# Mutating a minibinder against a bacterial 3'-5' exoribonuclease

The target was a 3'-5' exoribonuclease from Enterobacteriaceae, or possibly one domain of it.

Target sequence: MFTHLMVDLETMGKKPGAPIVSIGAVFFDPSSGKTGAEFYQVINLESSMSFGARPDASTILWWLKQSSEARSAIVVDDTVGLLEALELFLDFIAENAANGSRTVQLWGNGSSFDCSLLEAAFELADTPFPIPHWNYRDVRTVVELGKAVGLNSRYEIPFEGDQHNALADARHQVKYVSAIWQRLTAI

Starting binder sequence: MRRYSRRTEAARRRMEELYRRMVETDSTREFVRAWREMRALGKGSPDAREIYKEFIKMAREELRR

Backbone model:
């Protein structure tokens, strides 16, 4: 029923090839603000590294400085390996995308981070990614357009849930992206 | 040019069919099914694994067009 997919990643690095430690994703319609299916998966760090993912020191140190609640979201017993997580994500897309994966519009914050790191994870696992790169959408670009028309929705809409939880972050991004989208497309 | 066993050559031919389905289909379900079958075929031998990797690389390149 939906064609827009907001993704947010928590990672152990900032460059493509870094381990993804969780994926949060929300299907949505920016013109109505309605949301559809949601996805959340914590990915086993050792599994990602066995595929060749490489963490960076600054990101490890950043995690050590976060609250116990934020760290506990990615240090859980119920994780899956990288390949299984990517399979689950593809199944989620296959079951919930309105018109197939080639029409899915994938949002990242920014797309050069979330979309690129996701692509790199698929490449490490020898797994093809069906969403075409010309459908990547950038939350940061939309936020700047909002500011240009006097709308500061990112900071005015209250955050709900745990910050630095990938799914909570994706939900919040859907809210303010949709608000800006509706303002920009109003006649 | 390396000569494959009969089983590996059959796997290669099937993977080529699955590759074409993956890059031509608009259906995510068909994409995932073709990919899973191709991956299963790639587990049949070390040669089949290398053939699988080459088809995945080709698919990635084709889907970026």
């Amino acid at each position: 029923m939906f064609t827009h997919l907001m993704v947010d990643l928590e990672t152990m690095g900032k460059k493509p090839g870094a381990p993804i430690v969780s994926i949060g994703a929300v299907f949505f319609d920016p013109s109505s603000g309605k949301t559809g299916a949601e996805f959340y998966q914590v990915i086993n760090l050792e599994s990602s590294m066995s595929f060749g993912a490489r963490p960076d020191a600054s990101t490890i140190l950043w995690w050590l400085k976060q609250s116990s609640e934020a760290r506990s979201a990615i240090v859980v017993d119920d994780t899956v390996g990288l390949l299984e997580a990517l399979e689950l994500f593809l199944d989620f897309i296959a079951e919930n995308a309105a018109n197939g994966s080639r029409t899915v519009q994938l949002w990242g914050n920014g797309s050069s981070f979330d979309c690129s790191l996701l692509e790199a994870a698929f490449e490490l696992a020898d797994t093809p990614f069906p969403i075409p790169h010309w459908n990547y959408r950038d939350v940061r670009t939309v936020v700047e357009l909002g500011k240009a028309v006097g709308l500061n929705s990112r900071y005015e809409i209250p955050f709900e849930g745990d910050q630095h939880n990938a799914l909570a972050d994706a939900r919040h991004q859907v809210k303010y992206v949709s608000a800006i989208w509706q303002r920009l497309t109003a006649i | 040019m390396r000569r494959y066993s009969r089983r590996t050559e059959a796997a290669r031919r099937r993977m080529e069919e699955l590759y074409r389905r993956m890059v031509e289909t608009d259906s995510t379900r068909e994409f995932v099914r073709a990919w899973r079958e191709m991956r299963a075929l790639g587990k049949g031998s070390p040669d089949a694994r290398e053939i699988y990797k080459e088809f995945i690389k080709m698919a990635r390149e084709e889907l970026r067009r």

Every structure and every effect on binding described here came from computational prediction, and none was measured.

## Helices 2 and 3 of the binder

The first mutant combined F31I and W35Q in binder helix 2, and predicted affinity fell sharply. In the starting design, F31 had rested against target P128 and P130, while W35 had spanned target L83, E87, L90, T127 and P128. With a smaller aliphatic side chain and a polar amide in their places, the binder could no longer be positioned reliably. Aromatic rings pair well with prolines and leucines, so lost nonpolar contact was a likely cause, though neither mutation could be blamed individually. The starting sequence remained the working design.

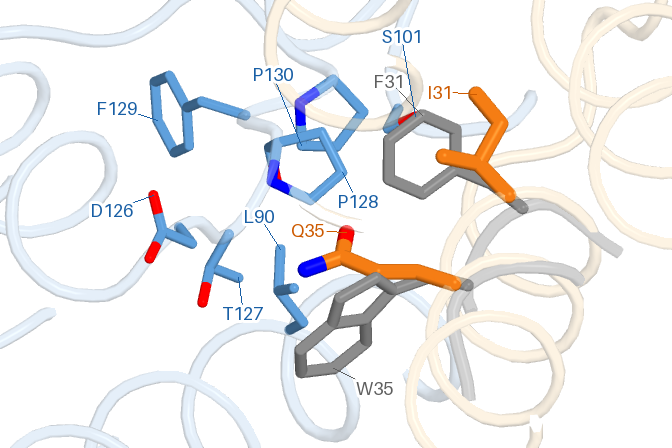
F31I and W35Q laid onto the earlier pose near target L90, P128 and P130, with old side chains gray, new ones orange and target residues blue. These views use one predicted model apiece and draw its polar contacts as dashes; the text counts only contacts that most of the models share.

R49L, in binder helix 3, improved predicted binding. Neither the arginine nor the leucine made a consistent contact with the target, so the contacts did not explain the gain. Leucine suits helices, and an effect on the binder's own fold was one untested possibility. R49L was carried into the working design.

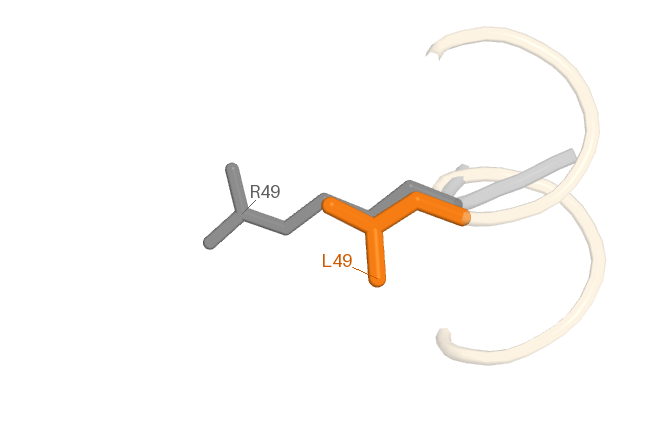
R49L on the binder, with no target residue near enough to be drawn.

Further along helix 3, I56F caused a large drop in predicted affinity. The phenylalanine lay against target D126, T127 and P128, just as the isoleucine had, but contacts shifted around it. Binder W35 and R39 left target L83, and binder Y52 lost its hydrogen bond to the backbone of target D126. New salt bridges, from binder R36 to target E87 and from binder R60 to target D126, did not compensate. The bulkier ring may have pushed the binder out of its earlier fit.

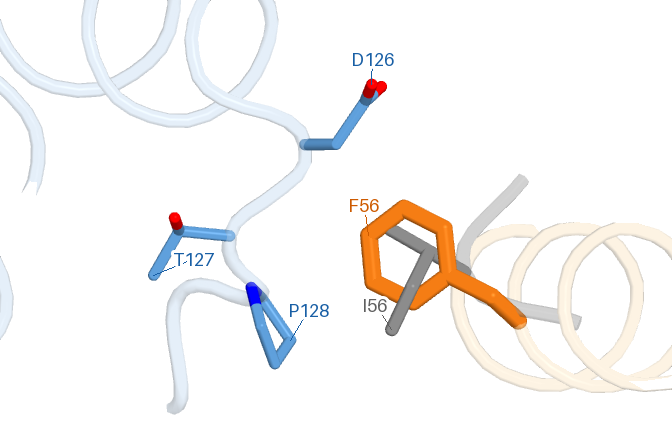
I56F beside target D126, T127 and P128.

With R39Q in helix 2, predicted binding was reduced. The arginine had leaned on target L83 and formed a salt bridge with target E87. Glutamine still hydrogen-bonded to E87 but no longer reached L83, and binder W35 lost touch with that leucine too. Arginine offers both a charge and a long nonpolar stem, and this mutant alone could not show which was missed.

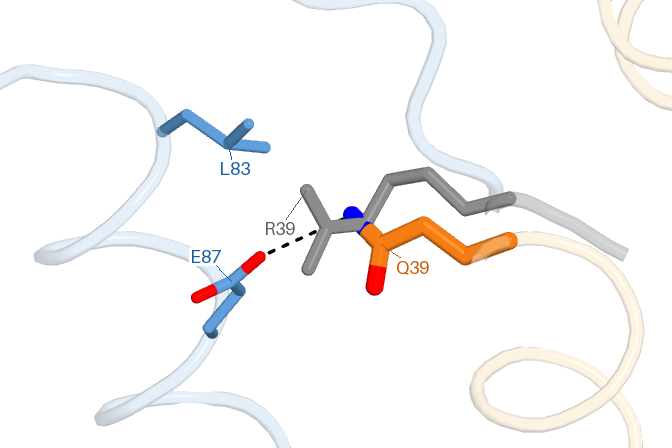
R39Q with target L83 and E87.

## The end of helix 3 and the target loop around H133

Predicted affinity rose with R64Q, at the end of binder helix 3. R64 had made a salt bridge with target E119, lain against target H133 and hydrogen-bonded to that histidine through its own backbone. Q64 gave up the salt bridge and engaged the target loop, touching P132 and hydrogen-bonding to the backbone of I131 and H133 as well as to the H133 side chain. An amide can both donate and accept hydrogen bonds, which probably suited this exposed backbone. R64Q joined R49L in the working design.

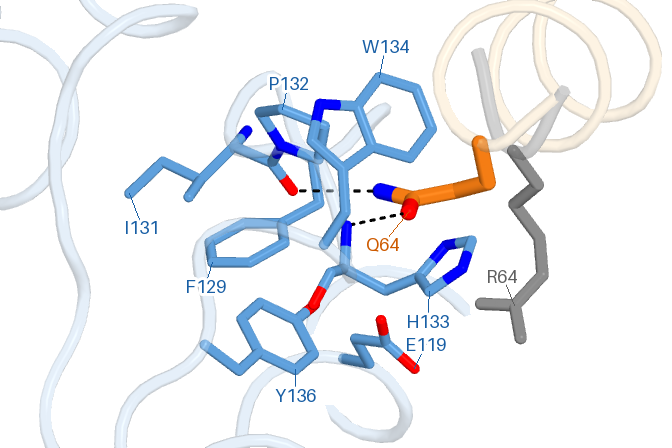
R64Q near target E119, I131, P132 and H133.

The next mutant paired R60D with the reversal Q64R, and predicted binding was greatly reduced. Binder R60 had formed a salt bridge with target E123, whereas D60 hydrogen-bonded to the backbone of target F129. The restored R64 held on to target H133 but not I131 or P132, and binder L63 settled against target R102. Undoing the glutamine presumably accounted for part of the loss, and an acid placed near target E119 and E123 may have added repulsion.

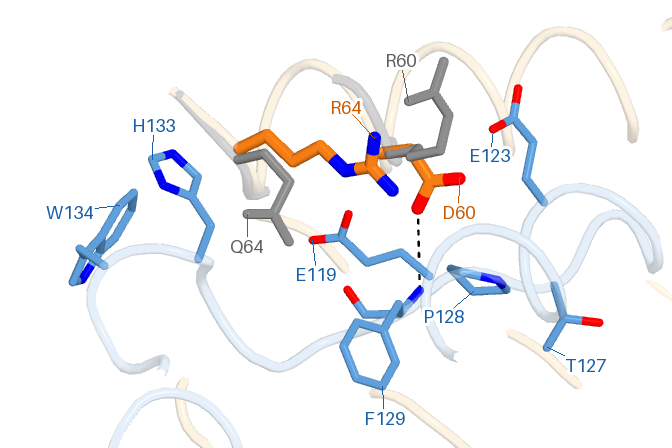
R60D and Q64R with target E119, E123, F129 and H133.

## Helix 2 and the target's acidic helix

R39N sent predicted affinity steeply down. Where the binder's arginine had reached both L83 and E87 on the target, asparagine only grazed E87. It is shorter than glutamine and its penalty was larger, which suggested that reach mattered at this position.

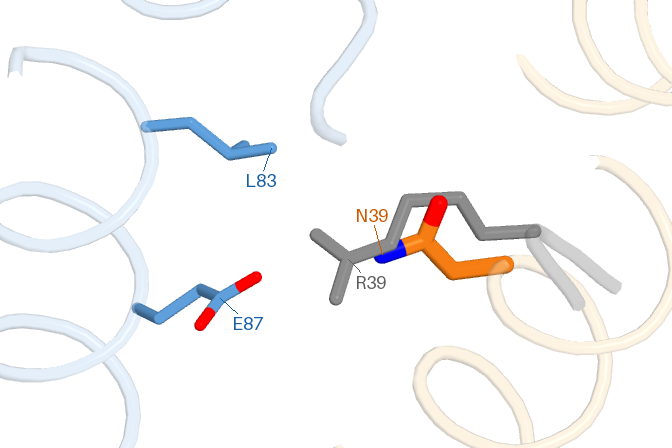
R39N facing target L83 and E87.

One helical turn away, R36M also greatly reduced predicted binding. In the working design, R36 had formed a salt bridge with target D91, and with methionine there no dependable binding arrangement emerged. Methionine keeps much of arginine's length but none of its charge, so the charged tip appeared to be what this acidic part of the target needed.

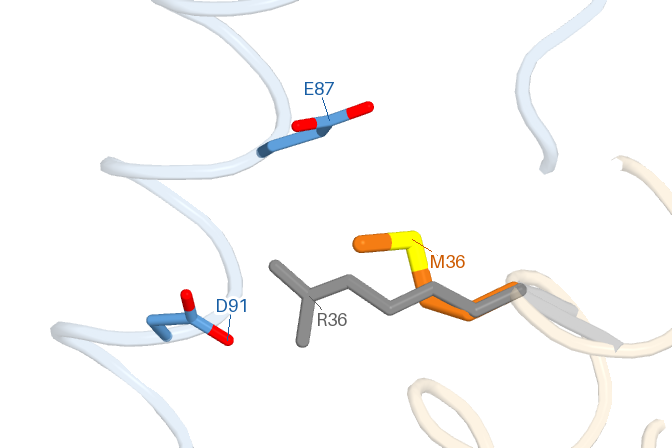
R36M near target E87 and D91.

## Around target S101 and R102

Predicted affinity fell with L63Y, near the end of binder helix 3. L63 had hydrogen-bonded to target R102 through its backbone. The tyrosine instead lay against target R102 and P130, and the hydrogen bond disappeared. Making room for the ring may have displaced the backbone, so that the added surface contact came at a net cost.

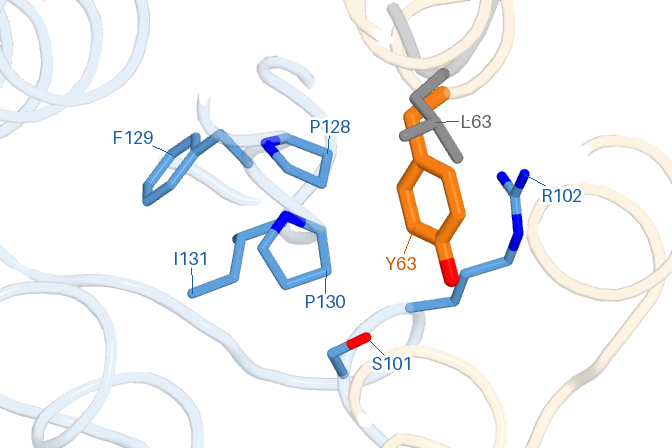
L63Y beside target S101, R102 and P130.

T28V in helix 2 and Q64F in helix 3 together lowered predicted affinity by a wide margin. Valine, close to threonine in shape, stayed against target I93, A94 and S101, but it lacked the hydroxyl for hydrogen bonding to the serine's side chain and backbone. F64 touched target E119 and H133 without the glutamine's hydrogen bonds to the loop. A new backbone hydrogen bond between binder D26 and target S101 did not rescue the mutant. Both mutations removed polar interactions, and their shares of the loss could not be separated.

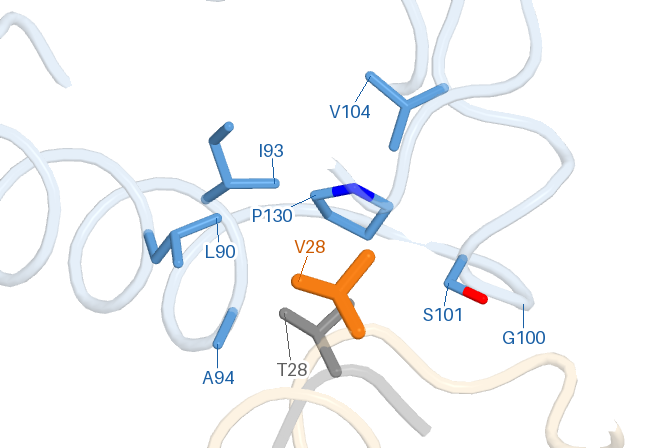
T28V among target L90, I93, A94 and S101.

## The surface from target L83 to A94 and the neighbouring loops

R39Y left predicted binding essentially unchanged. The tyrosine kept the contact with target L83 while giving up the salt bridge to target E87. Since glutamine and asparagine had both lost L83 and both fared worse, reaching this leucine seemed more important than carrying a charge. The working design retained R39.

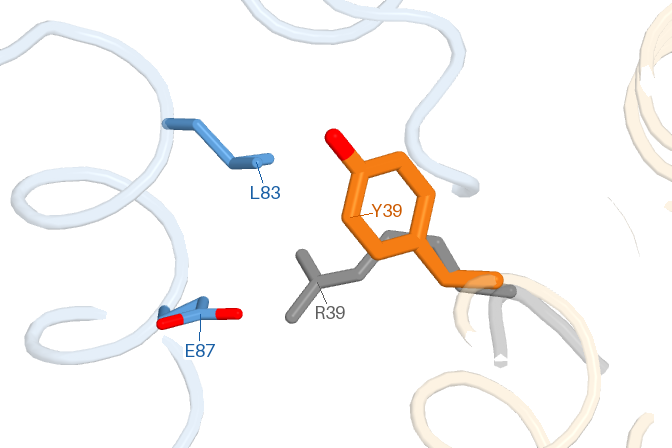
R39Y next to target L83 and E87.

A large fall in predicted affinity followed T28R. The binder's threonine had nestled among target I93, A94 and S101, hydrogen-bonding to the serine, and the arginine mutant could not be placed on the target with any certainty. A long, charged side chain was probably too much for a site that fitted a small hydroxyl-bearing one.

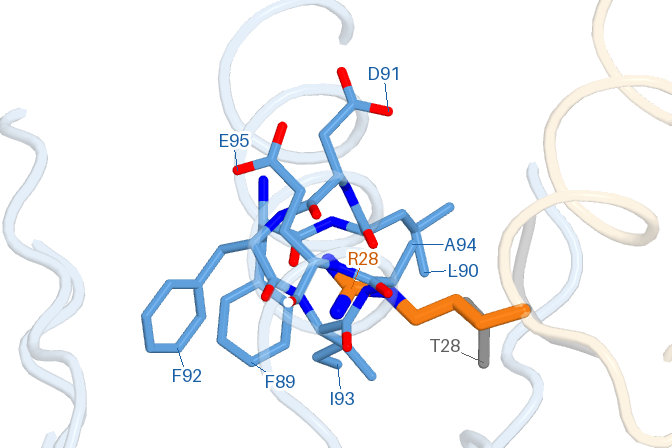
T28R laid onto the earlier pose, near target L90, I93 and A94.

When R36E was combined with I56R, predicted binding was strongly reduced. R36 had paired with target D91, and I56 had covered target D126, T127 and P128, but the mutant yielded no trustworthy complex. Glutamate would be expected to repel D91, and arginine might crowd the loop, as phenylalanine seemed to at position 56. Either mutation could have been enough.

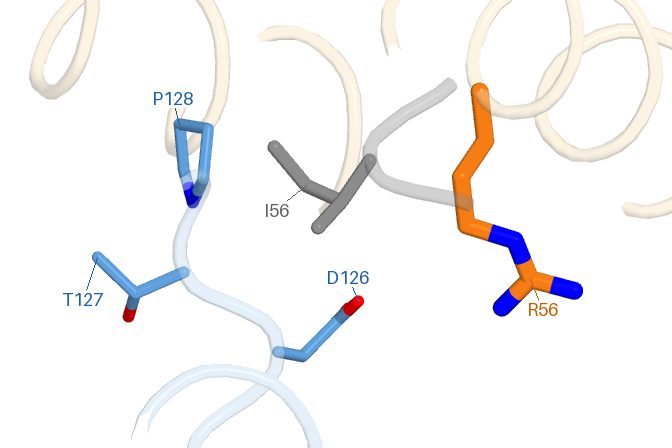
I56R with target D126, T127 and P128.

## The binder's aromatic residues and the proline-rich loop

The mutant carrying F31L and Q64R showed about the same predicted affinity as the working design. L31 kept target P128 but not P130, while R64 exchanged the glutamine's contacts with target I131 and P132 for a salt bridge to target E119 and stayed bonded to target H133. Binder R60 gained target T127, whereas binder T28, V32 and I56 lost target I93, L90 and P128, respectively. Arginine had earlier been less favorable than glutamine at position 64, and the contacts did not explain why this pair broke even. Neither mutation was kept.

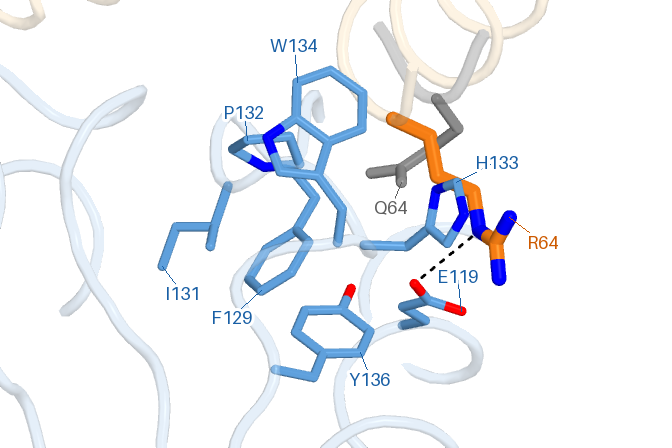
Q64R near target E119, I131, P132 and H133.

R29Y and W35F, both in helix 2, greatly reduced predicted binding. R29 had rested on target A94, which the tyrosine scarcely reached. F35 preserved the tryptophan's contacts with target E87, T127 and P128 but lost those with L83 and L90. The smaller ring may have been unable to span both the target's helix and its loop, although R29Y could also have contributed.

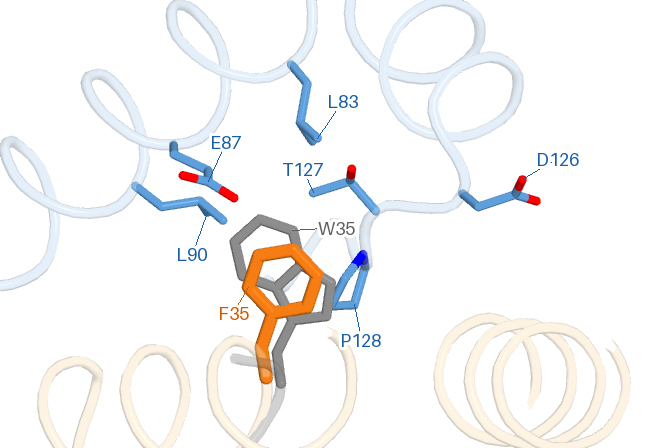
W35F amid target L83, E87, L90, T127 and P128.

With W35M and R65K, predicted affinity fell. Methionine retained target E87, L90 and P128 but let go of L83 and T127, and binder R39 picked up a hydrogen bond to that threonine. At the binder's C-terminus, lysine only brushed target W134, as arginine had. The contact changes pointed toward the loss of the broad tryptophan ring, but W35M was not tested alone.

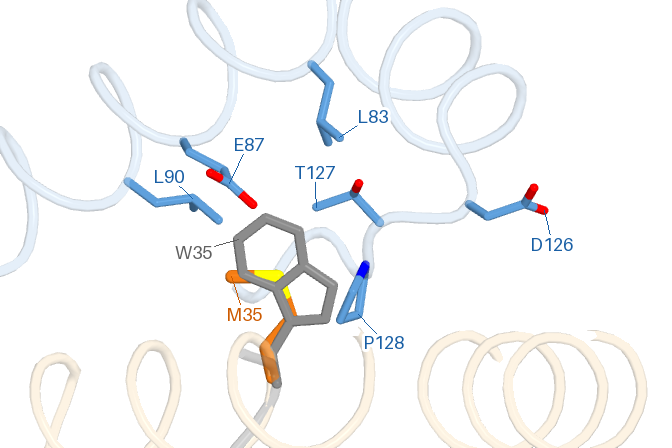
W35M with target L83, E87, L90, T127 and P128.

## Helix 3 at target P128 and helix 1 at target R102

I56A and R60Q, both in helix 3, raised predicted affinity. Alanine touched only P128 of the target's D126 to P128 stretch. Q60 traded the arginine's salt bridge with target E123 for contact with target P128 and hydrogen bonds to target E119 and the F129 backbone. Binder A59 now reached target P128 as binder W35 left it, Q64 bonded to the target F129 backbone, and the backbone of binder V23 bonded to target R102. The smaller side chains may have let helix 3 settle closer to the loop, though the gain could be credited only to the pair. Both entered the working design.

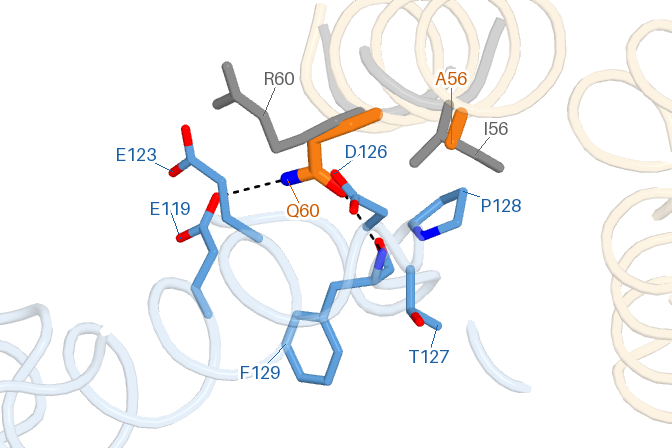
I56A and R60Q near target E119, E123, P128 and F129.

V23W, in binder helix 1, sharply reduced predicted binding. V23 had met target R102 through a backbone hydrogen bond, and the tryptophan mutant had no well-defined position on the target. Tryptophan has the same backbone groups, so its bulk may have disturbed either the approach to the target or the binder's own fold.

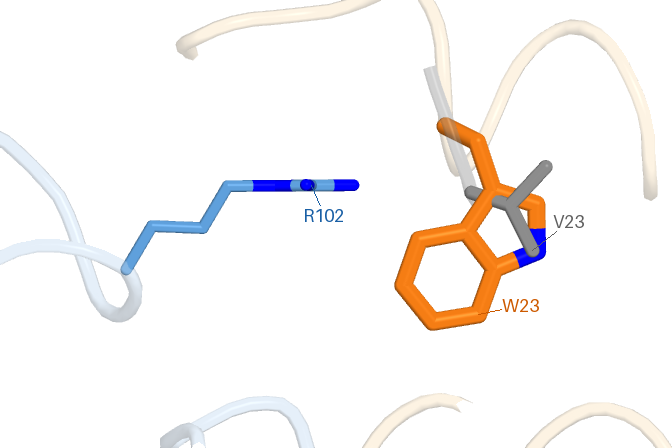
V23W laid onto the earlier pose beside target R102.

## The interface as a whole

The best design carried R49L, I56A, R60Q and R64Q. Its predicted binding was greatly improved over the start, and its interface was modelled with confidence.

Final binder sequence: MRRYSRRTEAARRRMEELYRRMVETDSTREFVRAWREMRALGKGSPDALEIYKEFAKMAQEELQR

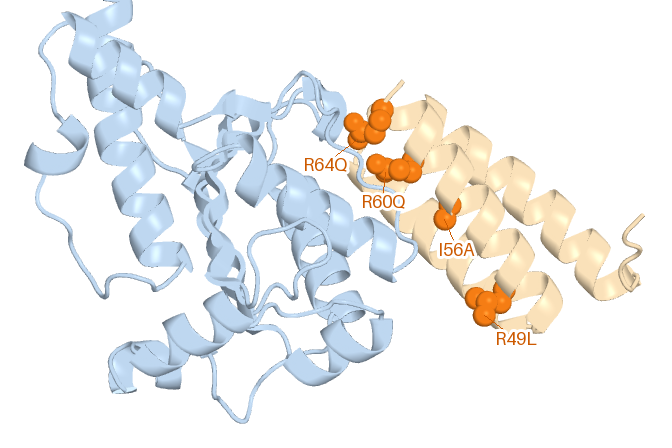
The final complex, with the target pale blue, the binder pale orange and side chains that differ from the start as orange spheres.

On binder helix 2, the predictions favored a nonpolar centre with specific polar partners around it. W35 offered a broad ring to target L83, E87, L90 and T127, and every mutant that replaced it fared worse, although each carried a second mutation. Binder V32 covered target L90, and F31 met target P128 and P130, with leucine tolerated there in one double mutant. The preferred residues nearby were a small, hydrogen-bonding threonine at 28 for target S101, a positive arginine at 36 for target D91, and a side chain at 39 long enough to reach target L83, either arginine or tyrosine.

On helix 3, the predictions favored a close fit to the target loop from D126 to H133. Binder Y52 hydrogen-bonded to the loop's backbone, alanines at 56 and 59 sat against target P128, and glutamines at 60 and 64 bonded to the backbone further along. A56 and Q60 were supported only as a pair, and leucine was preferred at 49 for reasons the contacts did not reveal.

The predictions argued against added bulk at binder positions 23, 28, 56 and 63, loss of the positive charge at 36 and short amides at 39. On the weaker evidence of double mutants, they also discouraged a smaller residue at 35, an acid at 60 and nonpolar replacements for the hydrogen-bonding side chains at 28 and 64.